# Fitting a helical minibinder to a charged face of a DUF5655 domain

The chemical problem at this site is a small nonpolar surface surrounded by charges of both signs. A binder has to cover exposed leucine and aromatic side chains while accommodating the lysines, arginine and glutamates around them, all in competition with water. The target is a DUF5655 domain-containing protein from Planctomycetota, and the binder is a 63-residue miniprotein. Every structure and binding outcome here is computed, and none has been measured.

Target sequence: MSDFEERLKQAAARGANRASQSMSEADRKKAEQEVLKGLHSKYRLVLSERIEQVMRKVIDLFPGFRFQTVFGESGWGAACMRDDLVLRKGQRENRYSRFEMAVRPLNEFYVLDLQAKGTIANRELLTRSFYQPLGEVDLDKFKELVEQWSLAYAELYTANR

Starting binder: MSIVLIILKKLLRRMKKQFSPEQIERAIKRLEHAEKEGFSDKELIEFFLAILDRLEEKKRESQ

Modelled complex:
Amino acid sequence: MSDFEERLKQAAARGANRASQSMSEADRKKAEQEVLKGLHSKYRLVLSERIEQVMRKVIDLFPGFRFQTVFGESGWGAACMRDDLVLRKGQRENRYSRFEMAVRPLNEFYVLDLQAKGTIANRELLTRSFYQPLGEVDLDKFKELVEQWSLAYAELYTANR
Amino acid sequence: MSIVLIILKKLLRRMKKQFSPEQIERAIKRLEHAEKEGFSDKELIEFFLAILDRLEEKKRESQ
């Protein structure tokens, strides 16, 4: 009788502790996610600036490319593109070339995700992707990749235009 | 449009003595994109402050 009442009180206390711990863990996870979202925004700001700087240098090397800021579904970054109308076997052919680099929007995995895509004369010849968890980001590595992938596109464009 | 975003954009437009029109418009577009991505009012304010910190860093680097 009193033994059962004591067990009932202990069960209620265990339930209250579980609820309190679960709420505390959810609050901590939400706070961590807000911090990571802030980190992502700061990294995107810096990387998108670097992407634009490097993209303008690519354009300086290859007259005829037009510059475009990328702010949309693919993320934040920049692109350069050109259209060339050429005669081939008496037919008009449009040759499209585009180099784009962007930092992807924040996703459910909380990574900083840098992507590049290069099209040269209608052929997709460059595809690059690199990501790191936001708590483990080496921003200098990402800046280095922005430069390296731009050099790769420039080499490919010169060889395949 | 968030009332906070409207206020932050107005604050940026008042900073013409500190930053170029191009810098201000770029900052505004970044805030607008952040709102479209679902940033809360608190997150928009924090992002605004980060943009200002970056603009001040670039100003010091050019001196």

On the target, a helix supplies E34, K37, S41, K42, R44, L45, S48, E49 and E52, while F71 and W76 sit in nearby loops. The binder meets this face with its second and third helices and the loop between them. Each mutant is built on the current lead and compared with it, beginning with the starting binder.

## The connecting loop, helix 3 and the scaffold behind them

F39H is predicted to bind more weakly. The binder's F39 lies in the connecting loop, against target K37 and S41. With histidine there, the prediction gives no reliable bound arrangement, so there are no new contacts to compare. A smaller, more polar ring may be a poorer cover for the hydrocarbon stem of the lysine. F39 stays.

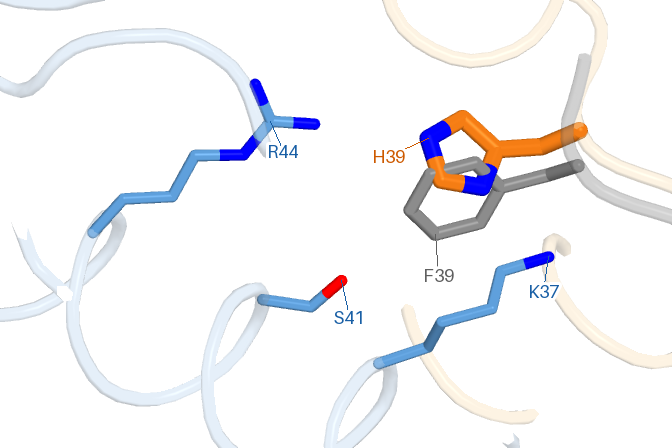
F39H beside target K37, S41 and R44, with the old side chain in gray, the new one in orange and target residues in blue. The close-ups each come from a single predicted structure, whose polar contacts are dashed; a bond that most other predictions lack is treated as absent in the text.

R54H comes out ahead in the prediction and becomes the current lead. In helix 3, the arginine rests on target L45 and E49 and forms a salt bridge with E49. Histidine keeps both packing contacts, replaces the salt bridge with a hydrogen bond and also reaches target V46. Elsewhere, binder H33 gains contacts with target G72 and W76. A compact ring seems to suit this spot, where it can cover nonpolar surface and still satisfy the glutamate.

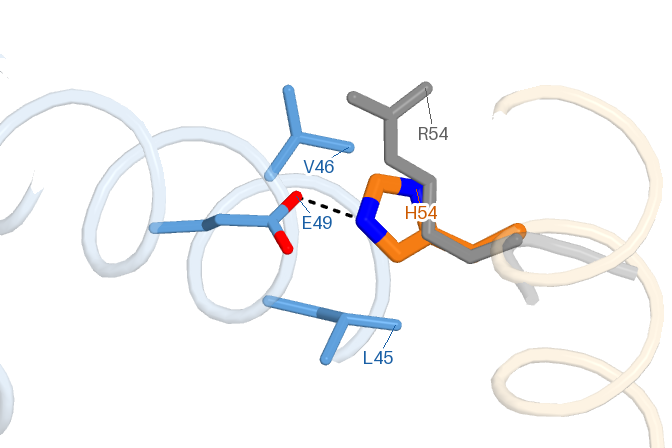
R54H with target L45, V46 and E49.

With M15Q, the binder is expected to be stronger again, and this substitution is carried forward too. Position 15 is in a binder loop, and neither methionine nor glutamine holds a steady contact with the target. The contacts do not explain the gain.

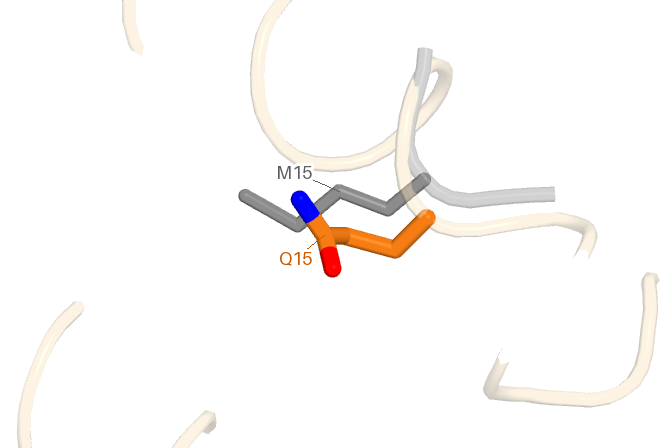
M15Q, with no target residue close enough to be drawn.

## Helix 3 opposite target E34 and K37

Together, E43D and E46D come out far behind in the prediction, and neither is kept. Binder E43 packs against target K37 and forms a salt bridge with it, although it also lies near the like charge of target E34. D43 keeps the bridge and the repulsion but loses the packing. Position 46, previously without a steady contact, now puts another acid near E34. The binder's F39 also loses touch with target K37, as does its A50 with target K42. Either substitution could be responsible.

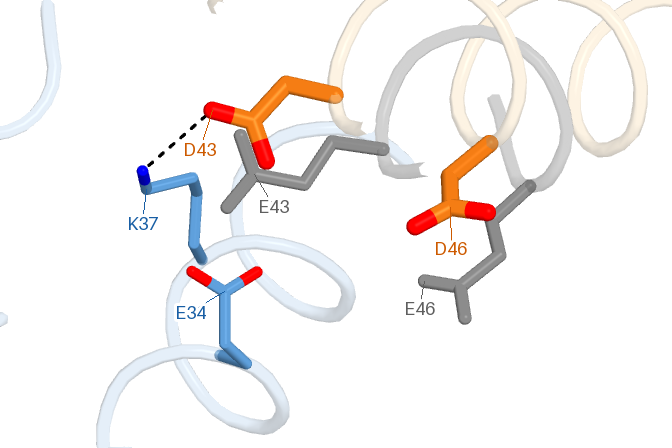
E43D and E46D with target E34 and K37.

E43D alone is also predicted to bind much more weakly, so E46D is not needed for a large loss. No dependable pose emerges for this mutant. Aspartate has the same charge as glutamate but one less methylene, and in this lead the extra reach may help the acid settle against target K37. The glutamate remains.

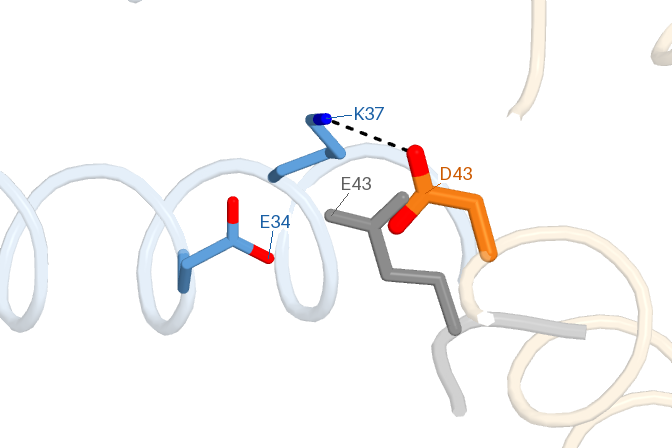
E43D with target E34 and K37.

## The start of helix 2 and its neighboring loop

R26K is expected to make a weaker binder and is set aside. Binder R26 forms a salt bridge with target E52, and lysine forms one too. The only other change is that binder E43 no longer sits close to target E34, which should do no harm. The contacts therefore leave the loss unexplained, though arginine's broad guanidinium group offers more ways to hold a carboxylate than lysine's single amine.

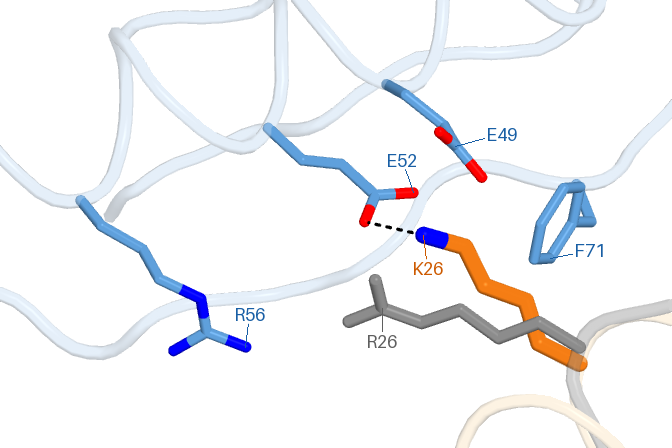
R26K with target E49, E52, R56 and F71.

For S20T, predicted binding is essentially unchanged. Neither side chain at this binder loop position makes steady contact with the target, so an added methyl group has little to act on. The current lead keeps its serine.

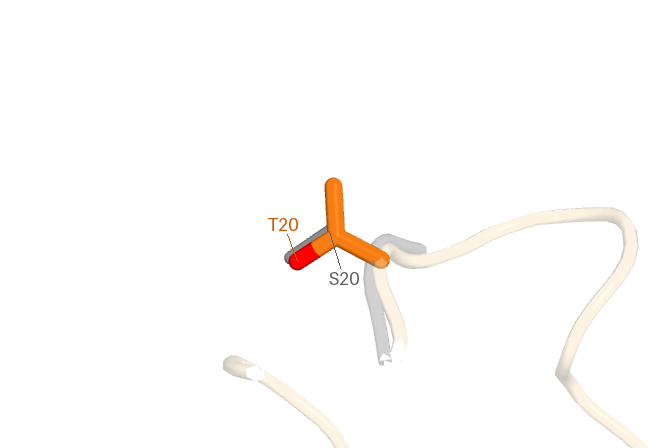
S20T, with no target residue near enough to appear.

## The binder surface around target K37

E43I falls far behind in the prediction and is dropped. Isoleucine removes the repulsion from target E34 and packs against that residue, but gives up both the salt bridge and the packing with target K37. Two polar contacts appear elsewhere, a salt bridge from binder R30 to target E49 and a hydrogen bond from binder S40 to target E34, without making up the difference. Pairing with K37 appears to be worth more than escaping E34.

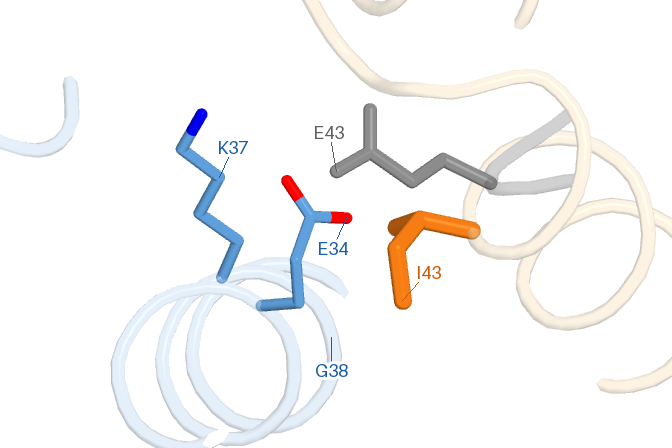
E43I with target E34, K37 and G38.

The G38Q mutant is predicted to bind more weakly, so the glycine stays. Binder position 38 only grazes target K37 with either residue, and the interface offers no clear explanation. Glycine can adopt backbone angles that are awkward for other residues, which might matter in the loop joining the two binding helices.

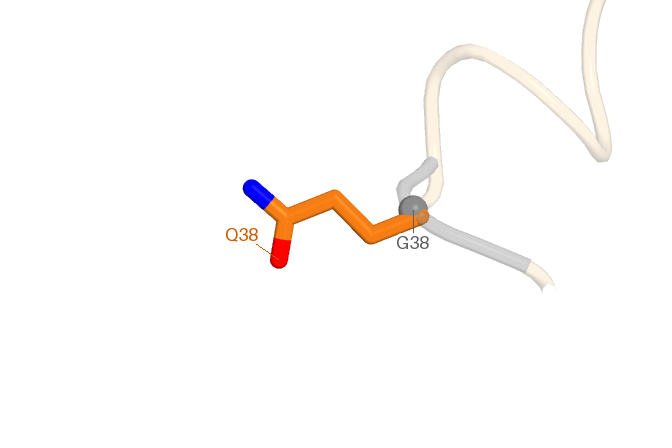
G38Q, with no target residue within drawing range.

## The aromatic patch and the target helix beside it

Combining R30L with A50Q gives a mutant predicted to bind much more tightly, and it takes over as the current lead. In helix 2, binder R30 lies across target L45, F71 and W76 and hydrogen bonds to target S48. Leucine keeps only the two aromatic contacts, covering them without bringing a charge along. In helix 3, binder A50 simply touches target K42. Glutamine retains that contact and adds hydrogen bonds to target S41 and the backbone of target G38.

The neighbors adjust as well. Binder R26 now hydrogen bonds to target S48 and packs against E49. The hydrogen bond to target W76 passes from binder H33 to binder E37, and H33 loses its contacts with target G72. Both substitutions make chemical sense, but neither is tested alone, so the credit belongs to the pair.

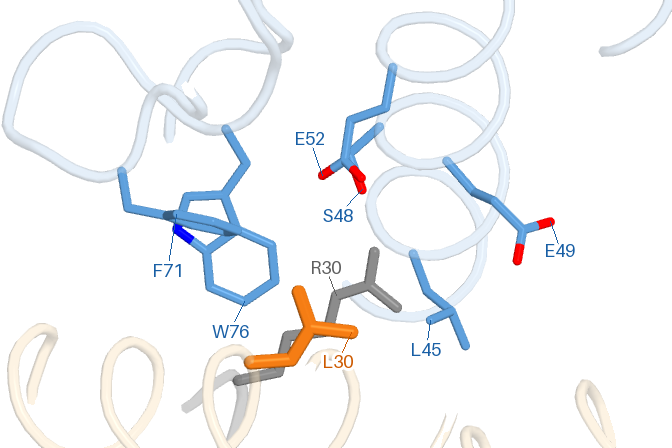
R30L with target L45, S48, E49, E52, F71 and W76.

On this new lead, R26K is expected to be a far weaker binder and is not adopted. The arginine now does several jobs, hydrogen bonding to target S48, packing along E49 and E52, and pairing with the charge of E52. Lysine preserves only the salt bridge. Binder H54 also loses its packing on target E49, while a salt bridge appears between binder K42 and target E34. The penalty is larger than before, plausibly because the arginine now has more contacts to lose.

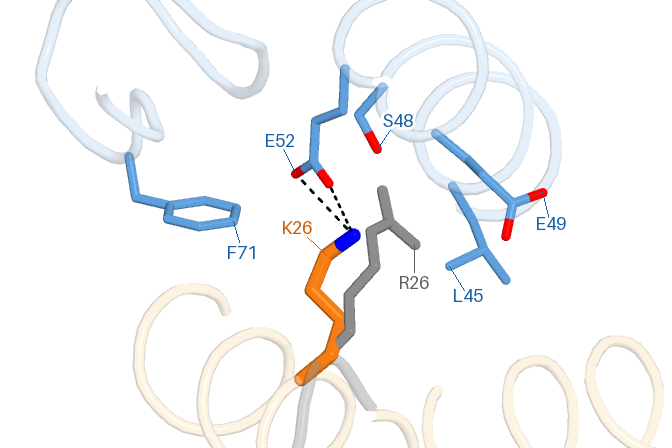
R26K with target L45, S48, E49, E52 and F71.

## Binder positions along target K37 and S41

S40T with E43D comes out about level in the prediction, leaving the current lead in place. Binder loop position 40 has no steady target contact as serine or threonine. At position 43, glutamate in this lead makes just the salt bridge to target K37. Aspartate keeps it and adds packing on K37, while coming close to the like charge of target E34.

Aspartate is thus not always costly here. Either T40 or the earlier R30L and A50Q pair could account for the tolerance, and this mutant cannot separate those possibilities.

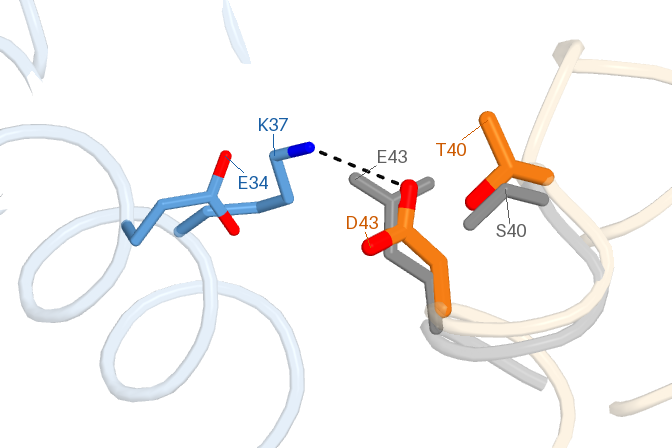
E43D and S40T with target E34 and K37.

F47L is predicted to bind far more weakly, and the phenylalanine is retained. From helix 3, its ring packs against target S41 and W76, whereas leucine hardly reaches either. Binder E37 also loses its packing against W76. Being hydrophobic is apparently not enough at this position, which seems to need the length and flat face of the ring.

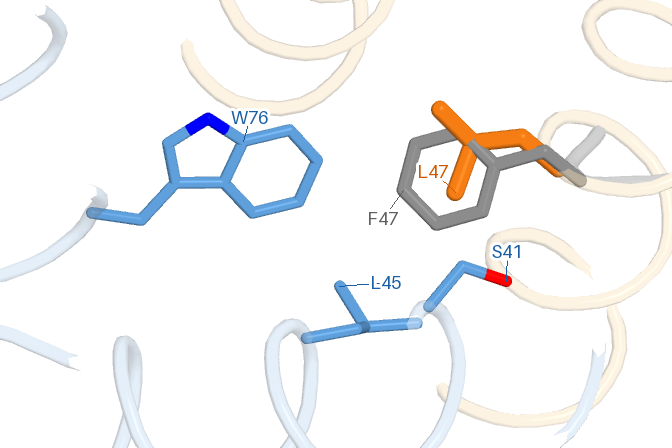
F47L with target S41, L45 and W76.

## Helix 2 across target E52, F71 and W76

The combination of R26K and K29L comes out behind in the prediction and is not carried forward. Binder K29 only brushes target T69 and F71, and leucine makes a fuller contact with F71. K26 keeps the bridge to target E52 and also touches F71, but lacks arginine's hydrogen bond to S48 and its packing on E49 and E52. The loss is smaller than with R26K alone on this lead, so L29 may compensate in part.

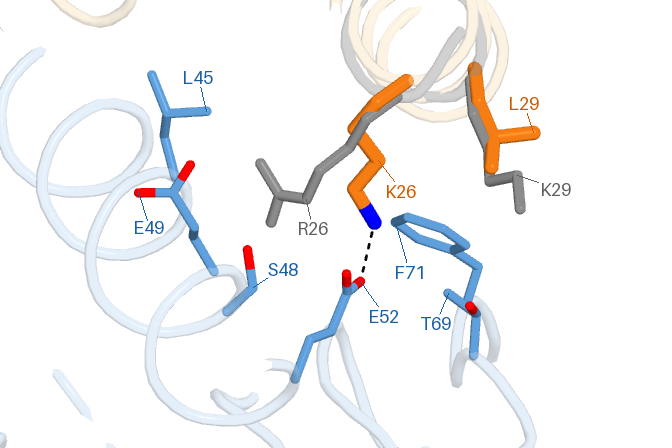
R26K and K29L with target L45, S48, E49, E52, T69 and F71.

R26D plus A34K is expected to be a much weaker binder, and both are discarded. The prediction cannot place this mutant with confidence, so any explanation rests on the old contacts. Aspartate would put a negative charge where binder R26 meets target E49 and E52. Lysine would put a long, charged side chain where the small binder A34 fits against target W76. Either could disrupt the interface.

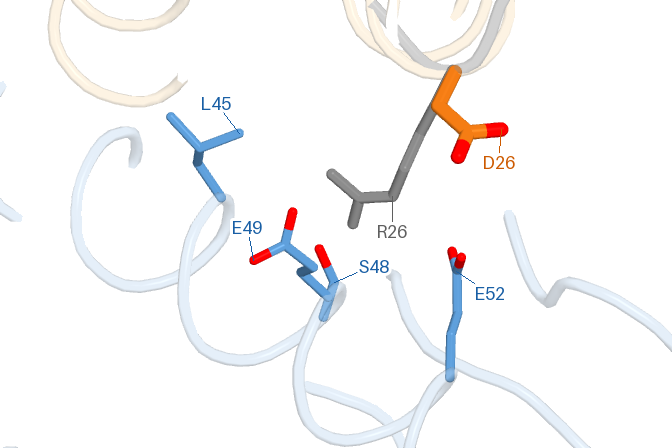
R26D laid onto the earlier design's pose, with target L45, S48, E49 and E52.

R26K paired with L30Y is predicted to bind more weakly, so the current lead stands. Tyrosine keeps leucine's contacts with target F71 and W76, extends to L45 and hydrogen bonds to S48. Lysine again holds only the salt bridge to target E52. Y30 may soften the loss by taking over the S48 hydrogen bond, since this mutant drops less than R26K alone. Whether tyrosine would help alongside R26 is untested.

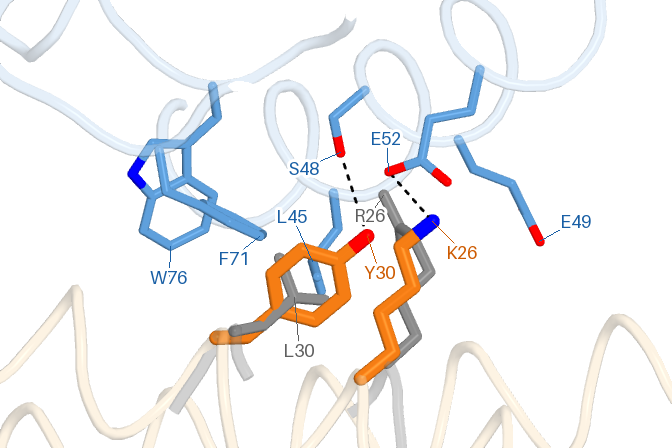
L30Y and R26K with target L45, S48, E49, E52, F71 and W76.

## What the target wants from a binder

The best design overall carries M15Q, R30L, A50Q and R54H. It is predicted to bind much more tightly than the starting binder, with a confidently modelled interface.

Final binder: MSIVLIILKKLLRRQKKQFSPEQIERAIKLLEHAEKEGFSDKELIEFFLQILDHLEEKKRESQ

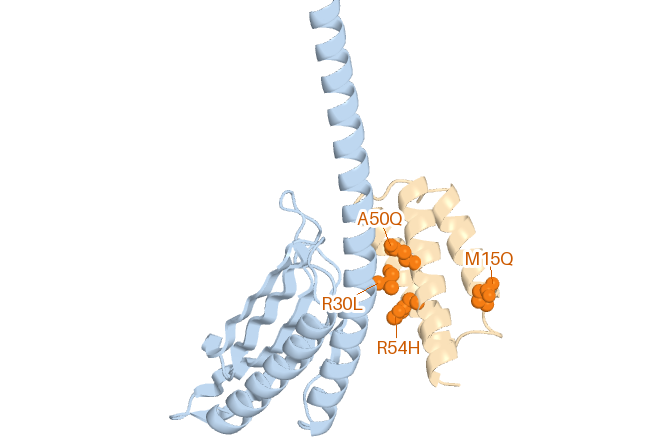
The whole final complex, with the target in pale blue, the binder in pale orange and side chains that differ from the start as orange spheres.

The predictions favor close coverage of target F71 and W76 by binder L30, H33, A34 and F47, with I51 on target L45 and F39 against target S41. They prefer phenylalanine to leucine at 47 and to histidine at 39, and glycine to glutamine at 38. Leucine at 30 is favored together with glutamine at 50, which hydrogen bonds to the target helix.

Around this center, they favor polar side chains that both pack and pair. Binder R26 spans target S48, E49 and E52, while H54 covers target L45 and hydrogen bonds to E49, which binder K58 also engages. Binder E37 links target R44 and W76, and an acid at 43 pairs with target K37. Glutamate is the safer choice there, since aspartate is tolerated in only one setting.

The predictions argue against lysine at 26, isoleucine at 43, and the combination of an acid at 26 with lysine at 34. At this site, keeping a residue's charge or hydrophobicity often fails to preserve predicted binding when its shape changes.